# Exploring a minibinder for an HhH-GPD domain-containing protein

The target is an HhH-GPD domain-containing protein.

Target sequence: MAKNIALYLSTLDEDDKRALRRWASSSKLENWRDDPIGRIKGVGIVTFQYLRMMGGIDTVMPDKIVKRVINGILREAGMEPVEDDIEFIRKAENIAISCGYRPIELCWMTWLVQQEGKKMRMEKYSDLLQNI

Starting binder: QKYKNKIAKIDLDNGERTVIIDGEEFEVMGQGETSDGEKVVFIRNSDDTILRAEYDPETKTIKIEYEIEDPESLEKITEFINALDKLRALQ

This is the structural model for those sequences.
């Protein structure tokens, strides 16, 4: 997985950071499995979104913590939870924007409420902010 | 679909946050870009009608895409998210 991602990115730019930004800026959520990175064995939607965020895209990872907290909020507000990851990402982006937050901020808030994986996600958030 | 496809002028890049649509005043609730590159804005009037619109920075216009069906549920969601943000600020 990581080797094949690095091999693809090296075809875009010799600088790893520039290559990642170049790929991410043209990547799309629609048909993500057909994307040169999305088609790599072992790359699921959570990894795909993480890589896009590392490349500077302000978006949402549909991991278990983010989905649990946001779907919990939807239920408390009388709305149906969203289980499909693509629908979830799009719903969560619109929710964040409508409330005046960046999608990445919404992700950060969700695991501040949940202790599971908090330290690891705080480190990821700090790294992503340097790139977004 | 009272507001769908209506077009109105607003220069979001110059800090304007009020738009008039058919004589009704709307205020910007939030704006951003989706991960598919769509520039979106949410606007609300005094009757709590909430609209999602696409922003065109070249023409300084918005085009109304749809009305939010359940503004009360969105308000509750907003309250919960604001509560989450307060927890973030304690970090």
């Amino acid at each position: 997985m990581a080797k094949n991602i690095a091999l693809y990115l090296s075809t875009l730019d010799e600088d790893d950071k520039r290559a990642l930004r170049r790929w991410a800026s043209s990547s799309k959520l629609e048909n993500w499995r057909d994307d040169p990175i999305g088609r790599i064995k072992g790359v699921g939607i959570v990894t795909f979104q993480y890589l896009r965020m590392m490349g500077g895209i302000d978006t949402v990872m549909p991991d278990k913590i983010v989905k649990r907290v946001i779907n919990g909020i939807l239920r408390e507000a009388g709305m149906e939870p969203v289980e499909d990851d693509i629908e979830f990402i799009r719903k969560a982006e619109n929710i964040a924007i409508s409330c005046g937050y960046r999608p990445i901020e919404l992700c950060w808030m969700t695991w501040l409420v949940q202790q599971e994986g908090k330290k690891m996600r705080m480190e990821k958030y700090s790294d992503l902010l340097q790139n977004i | 679909q009272k507001y769908k496809n209506k077009i109105a002028k607003i220069d979001l890049d110059n800090g304007e946050r009020t738009v008039i649509i058919d004589g009704e005043e709307f205020e910007v609730m939030g704006q951003g870009e989706t991960s598919d590159g769509e520039k979106v804005v949410f606007i609300r009037n005094s009757d709590d009608t909430i609209l999602r619109a696409e922003y065109d920075p070249e023409t300084k216009t918005i085009k109304i895409e749809y009305e939010i069906e359940d503004p009360e549920s969105l308000e509750k969601i907003t309250e919960f998210i604001n509560a989450l943000d307060k927890l973030r600020a304690l970090q």

Every structure and binding outcome here is a computer prediction, not a measurement.

## 1. Is predicted binding lower or higher after R88→M?

Lower. In the binder's second helix, R88 forms a salt bridge with target E105 and rests against W108, M109 and L112. Methionine keeps a long side chain but gives up the charge, which may explain the loss. The mutant cannot be placed reliably.

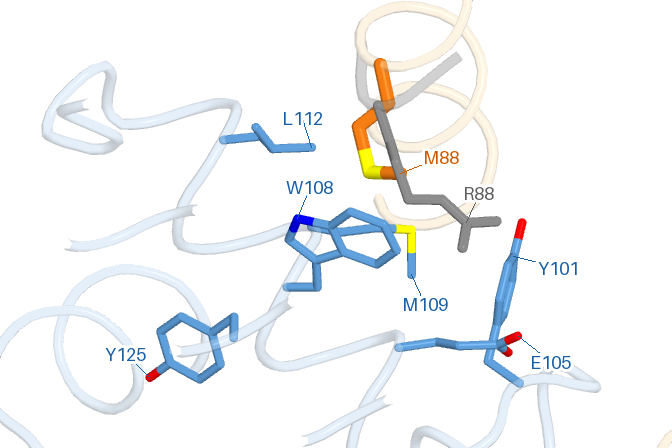
R88→M, with the old side chain gray, the new one orange, and target residues including E105, W108 and M109 blue. Each close-up shows one of several predicted models, with close polar atoms joined by dashes; the text counts only contacts that most of the models share.

## 2. Is K76→Y + I81→L likely to gain or lose affinity?

It is predicted to lose a great deal. In the binder's first helix, K76 touches target A77, while I81 nestles against target Y101 and L106. A bulky ring or shifted branching could spoil the fit, but the pose is uncertain and neither substitution can be singled out.

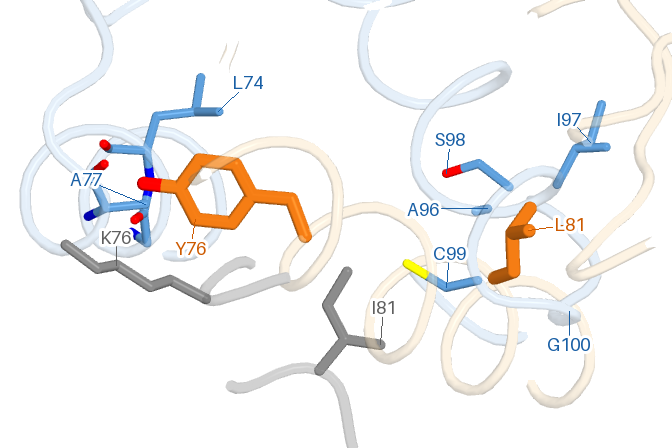
K76→Y + I81→L, overlaid on the earlier pose near target I73, A77 and C99.

## 3. Which binds more strongly, S35→E or the best design so far?

The best design so far, by a wide predicted margin. Binder loop residue S35 hydrogen-bonds through its backbone to target R52 and E93, and through its side chain to E93. Glutamate probably crowds this spot and repels E93.

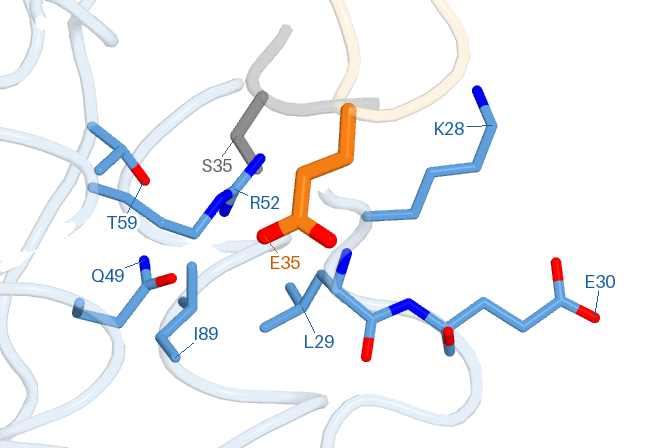
S35→E, overlaid on the earlier pose near target L29, R52 and T59.

## 4. Up, down or flat: binding after D36→W + L87→F?

Sharply down, in the prediction. Binder loop residue D36 hydrogen-bonds to the target's L29 backbone and pairs with target R90, while L87, in the second helix, only grazes target V113. Losing aspartate's polar links is a plausible cause, though phenylalanine may contribute.

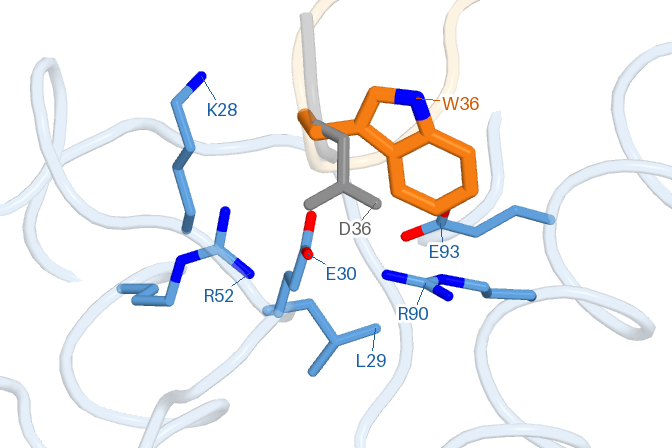
D36→W, overlaid on the earlier pose near target L29, R52 and R90.

## 5. Should E33→W go into affinity maturation?

No; it is predicted to undermine binding badly. On the binder's third strand, E33 only brushes target D58 and I97. Such light contacts do not explain the drop, and the mutant's placement is unresolved.

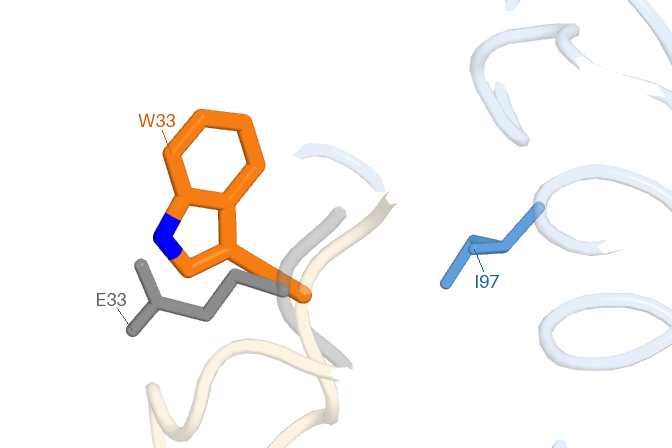
E33→W, overlaid on the earlier pose beside target I97.

## 6. Does N82→D raise, lower or preserve binding?

It is predicted to preserve it. At this first-helix position, asparagine and aspartate both hydrogen-bond to target Y101, so a similarly sized acceptor seems sufficient. With no clear gain, the binder keeps N82.

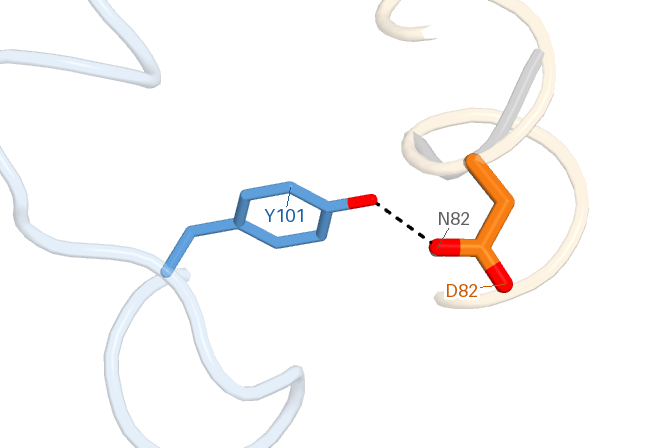
N82→D beside target Y101.

## 7. Does binding fall or rise after R52→N?

It is predicted to fall steeply. The binder's own R52 reaches from its fifth strand to hydrogen-bond with target N94. Asparagine can also donate hydrogen bonds, but is probably too short to span the gap.

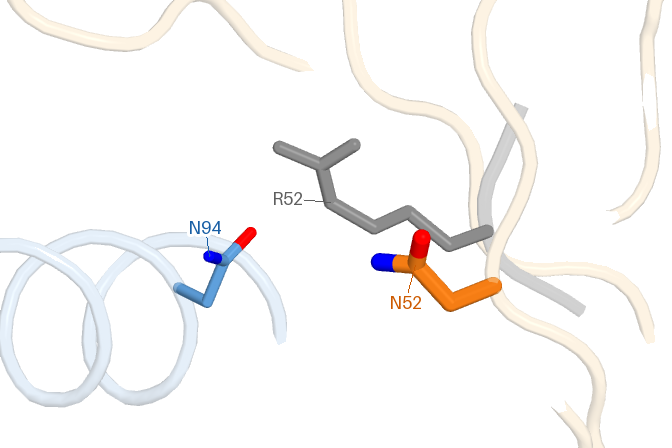
Binder R52→N beside target N94.

## 8. Would L74→H + L84→N gain or lose affinity?

It is predicted to gain. In the binder's first helix, L74 scarcely reaches target S98, whereas histidine hydrogen-bonds to it and leans on I95. In the loop after that helix, L84 meets target M109 and V113; asparagine retains only V113.

Elsewhere, binder M29, Y66 and D70 pick up target S98, N94 and M79, respectively. Binder S73 loses its hold on target A77 and M79, and binder I77 leaves A77. The histidine bond may help, but the interface shifts and neither substitution is tested alone. Both are carried forward in the new best design so far.

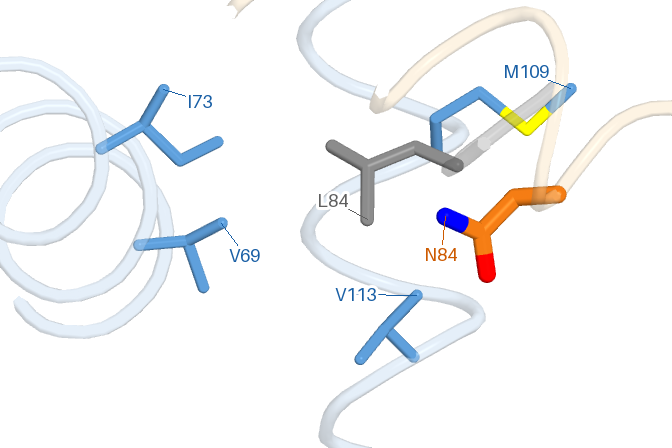
L84→N near target V69, I73, M109 and V113.

## 9. How does F80→Y rank against the best design so far?

The mutant is predicted to be much weaker. Binder F80, in the first helix, sits among target V69, I73, L106, M109, T110 and V113. Tyrosine's added hydroxyl probably lacks room or a bonding partner in this largely nonpolar pocket.

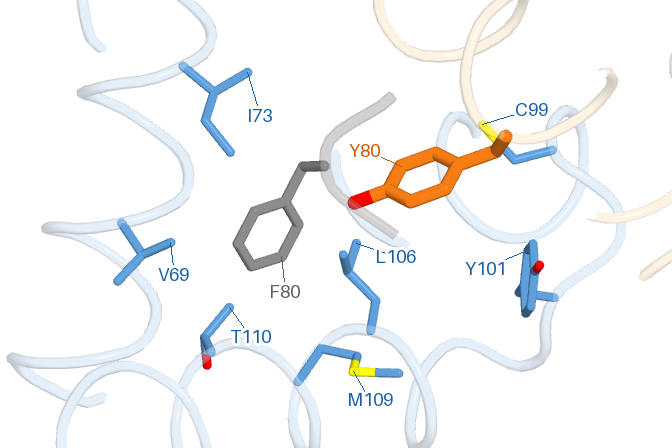
F80→Y, overlaid on the earlier pose near target V69, I73, L106 and M109.

## 10. Is binding up, down or flat with F42→I + K76→L?

Far down, as modelled. On the binder's fourth strand, F42 covers target N94, I97 and S98, while binder K76 touches target A77. Isoleucine lacks the broad ring and leucine removes a charge. Either could matter, and no dependable pose separates their effects.

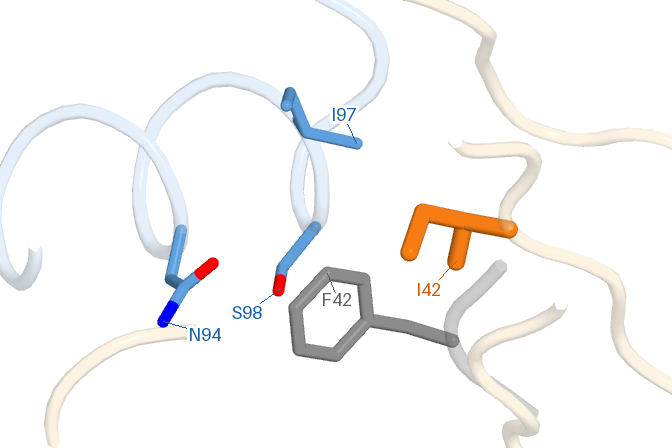
F42→I beside target N94, I97 and S98.

## 11. Is M29→E worth taking into affinity maturation?

No; predicted binding suffers greatly. Binder M29 extends from the third strand to lie against target S98. Glutamate may be costly there because its charge would be partly shielded from water.

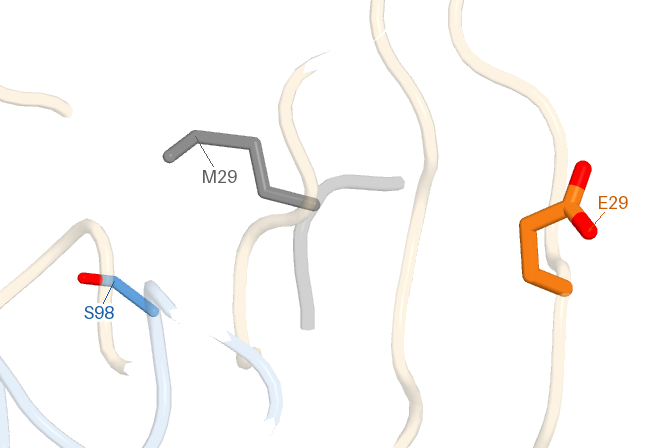
M29→E, overlaid on the earlier pose beside target S98.

## 12. Consider I81→F: does it raise, lower or preserve binding?

It greatly lowers predicted binding. Binder I81 now fits against target C99, Y101 and L106. Phenylalanine is also hydrophobic, so shape is the likelier problem, a reading consistent with the earlier mutant containing leucine here.

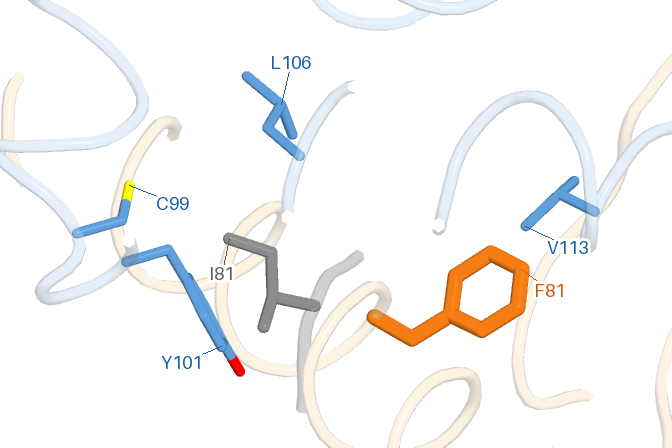
I81→F near target C99, Y101 and L106.

## 13. Is binding lower or higher after F42→L + I77→V?

Much lower, by prediction. Binder F42 spans target N94, I97 and S98, and binder I77, in the first helix, contacts target I73, I95 and L106. Both substitutions shrink hydrophobic side chains and may leave gaps, though their shares of the loss are unknown.

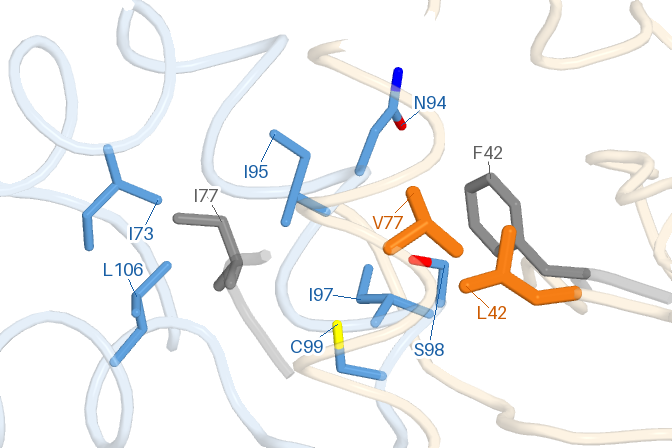
F42→L + I77→V, overlaid on the earlier pose near target I73, I95 and I97.

## 14. Is T34→H + D36→Y likely to gain or lose affinity?

A large loss is expected. Binder T34, on the third strand, lightly touches target E93 and I97. As with tryptophan earlier, tyrosine at binder position 36 removes the carboxylate that pairs with target R90. The repetition suggests aspartate matters, but both mutants carry another substitution.

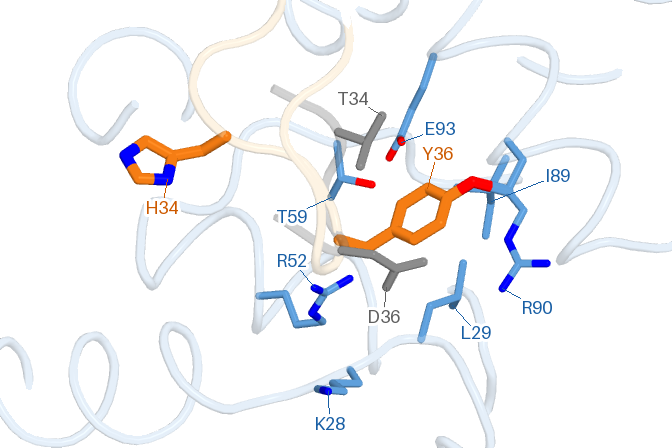
T34→H + D36→Y near target L29, R90 and E93.

## 15. Which is stronger, D70→N + K76→L or the best design so far?

The best design so far is predicted to be far stronger. Binder loop residue D70 touches target M79 and forms a salt bridge with K91, which neutral asparagine cannot maintain. Binder K76, beside target A77, also loses its charge. Every mutant replacing this lysine fares poorly, but none changes it alone.

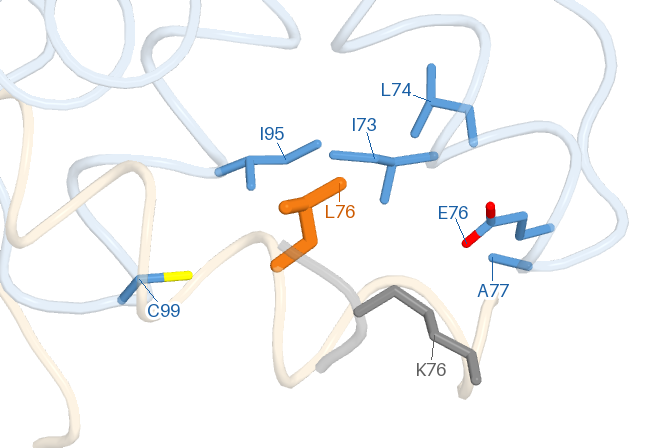
K76→L, overlaid on the earlier pose near target I73, E76 and A77.

## 16. Up, down or flat: binding after T78→Y?

Strongly up, in the prediction. From the binder's first helix, T78 makes only glancing contact with target C99, while tyrosine settles against it. The larger ring plausibly covers surface that threonine leaves open. This becomes the best design so far, and Y78 is carried forward.

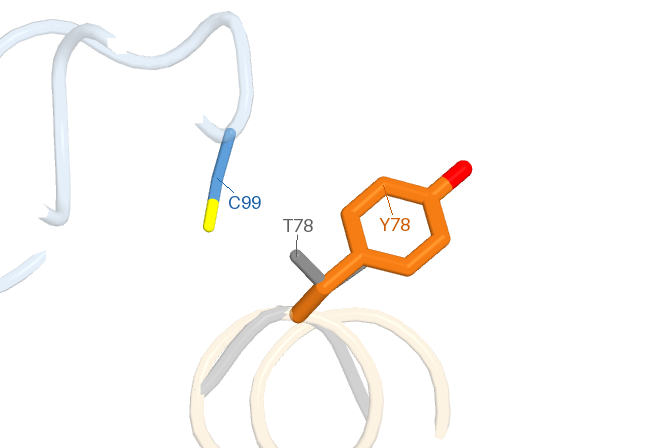
T78→Y beside target C99.

## 17. Should G32→Q + K86→F enter affinity maturation?

No; it is predicted to weaken binding severely. Binder G32, on the third strand, skims target I97, and binder K86, in the second helix, lies against target L112. Glutamine may crowd the strand, or phenylalanine may suit the site less than flexible lysine. The contacts do not settle which.

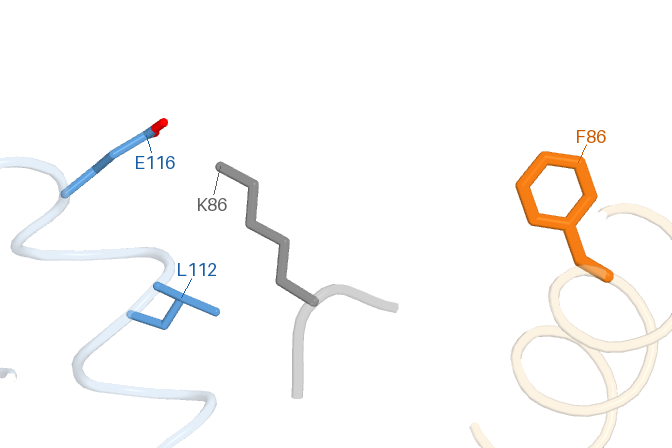
K86→F, overlaid on the earlier pose near target L112 and E116.

## 18. Does S35→E + S73→A raise, lower or preserve binding?

It lowers predicted binding drastically. Binder S35 now hydrogen-bonds to target T59 as well as R52 and E93. Binder S73, in the first helix, only brushes target L74, A77, M79 and I95. Since S35→E alone causes a large drop in the starting design, glutamate is the likelier cause.

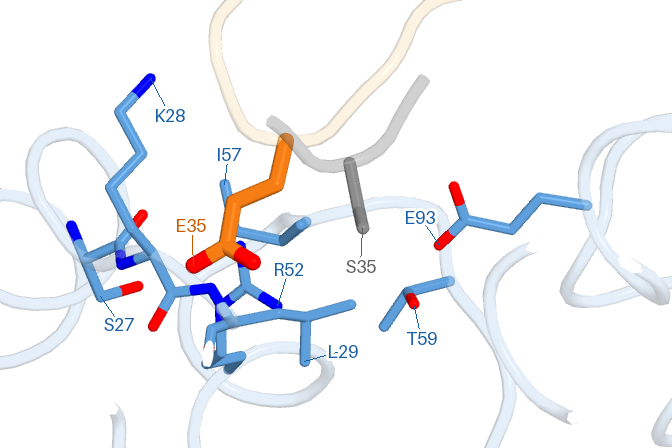
S35→E, overlaid on the earlier pose near target R52, T59 and E93.

## 19. Is binding lower or higher after F42→M + I77→G?

Lower, as computed. Binder M42 keeps phenylalanine's contacts with target N94, I97 and S98. Isoleucine at binder position 77 fits against target I70, I73, I95 and L106, whereas glycine merely skirts I73, I95 and C99.

Elsewhere, binder H74 gains packing with target N94 and S98, and binder K76 with target E76. Binder S35 loses its hydrogen bond to target T59, and binder L87 leaves target W108. Glycine probably leaves a cavity and loosens the helix, although methionine may share responsibility.

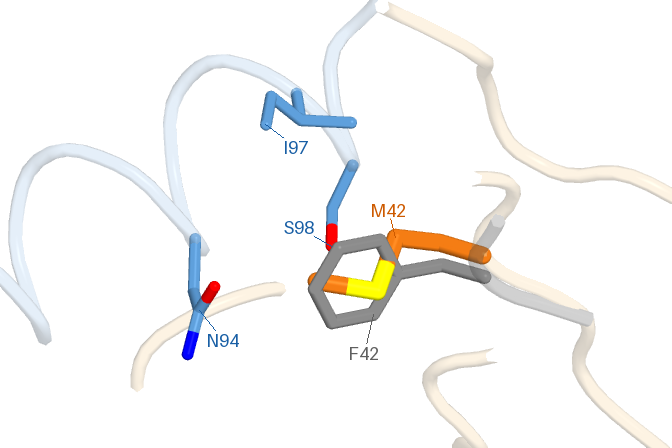
F42→M beside target N94, I97 and S98.

## What does this target want from a binder?

The best design overall combines L74→H + L84→N with T78→Y. It has a confidently modelled interface and is predicted to bind far better than the starting binder.

Final binder: QKYKNKIAKIDLDNGERTVIIDGEEFEVMGQGETSDGEKVVFIRNSDDTILRAEYDPETKTIKIEYEIEDPESHEKIYEFINANDKLRALQ

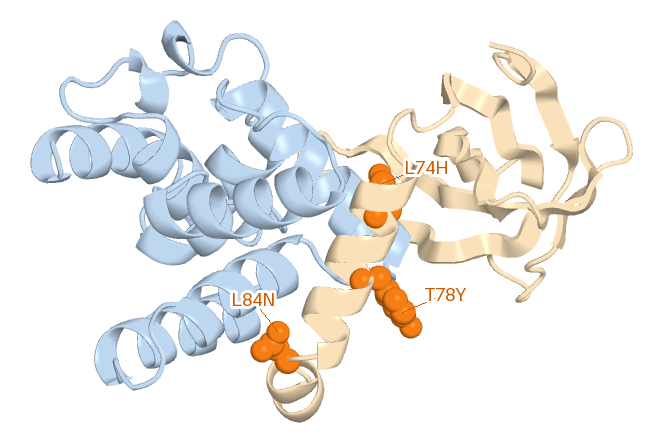
The final complex, with the target pale blue, the binder pale orange and side chains that differ from the start as orange spheres.

The predictions favor closely fitted hydrophobic side chains on the binder's first helix: I77, F80 and I81 against the target patch around I73, L106 and M109, and Y78 over target C99. On the binder's strands, they favor M29 and F42 against the target helix bearing N94, I97 and S98, although F42 is never changed alone.

Polar contacts surround this packing. The predictions favor a small serine at binder position 35 by target E93 and a long donor, binder R52, reaching target N94. The best design also pairs acidic D36 with target R52 and R90, and acidic D70 with target K91. Its H74 hydrogen-bonds to target S98, with support only in combination with N84. Binder R88, preferred over methionine, ends up hydrogen-bonded to target Y101.

The predictions argue against glutamate at binder positions 29 and 35, tryptophan at 33, a hydroxyl on the ring at 80 and an aromatic ring at 81. Added bulk helps at position 78, but a light contact elsewhere is no guarantee of spare room.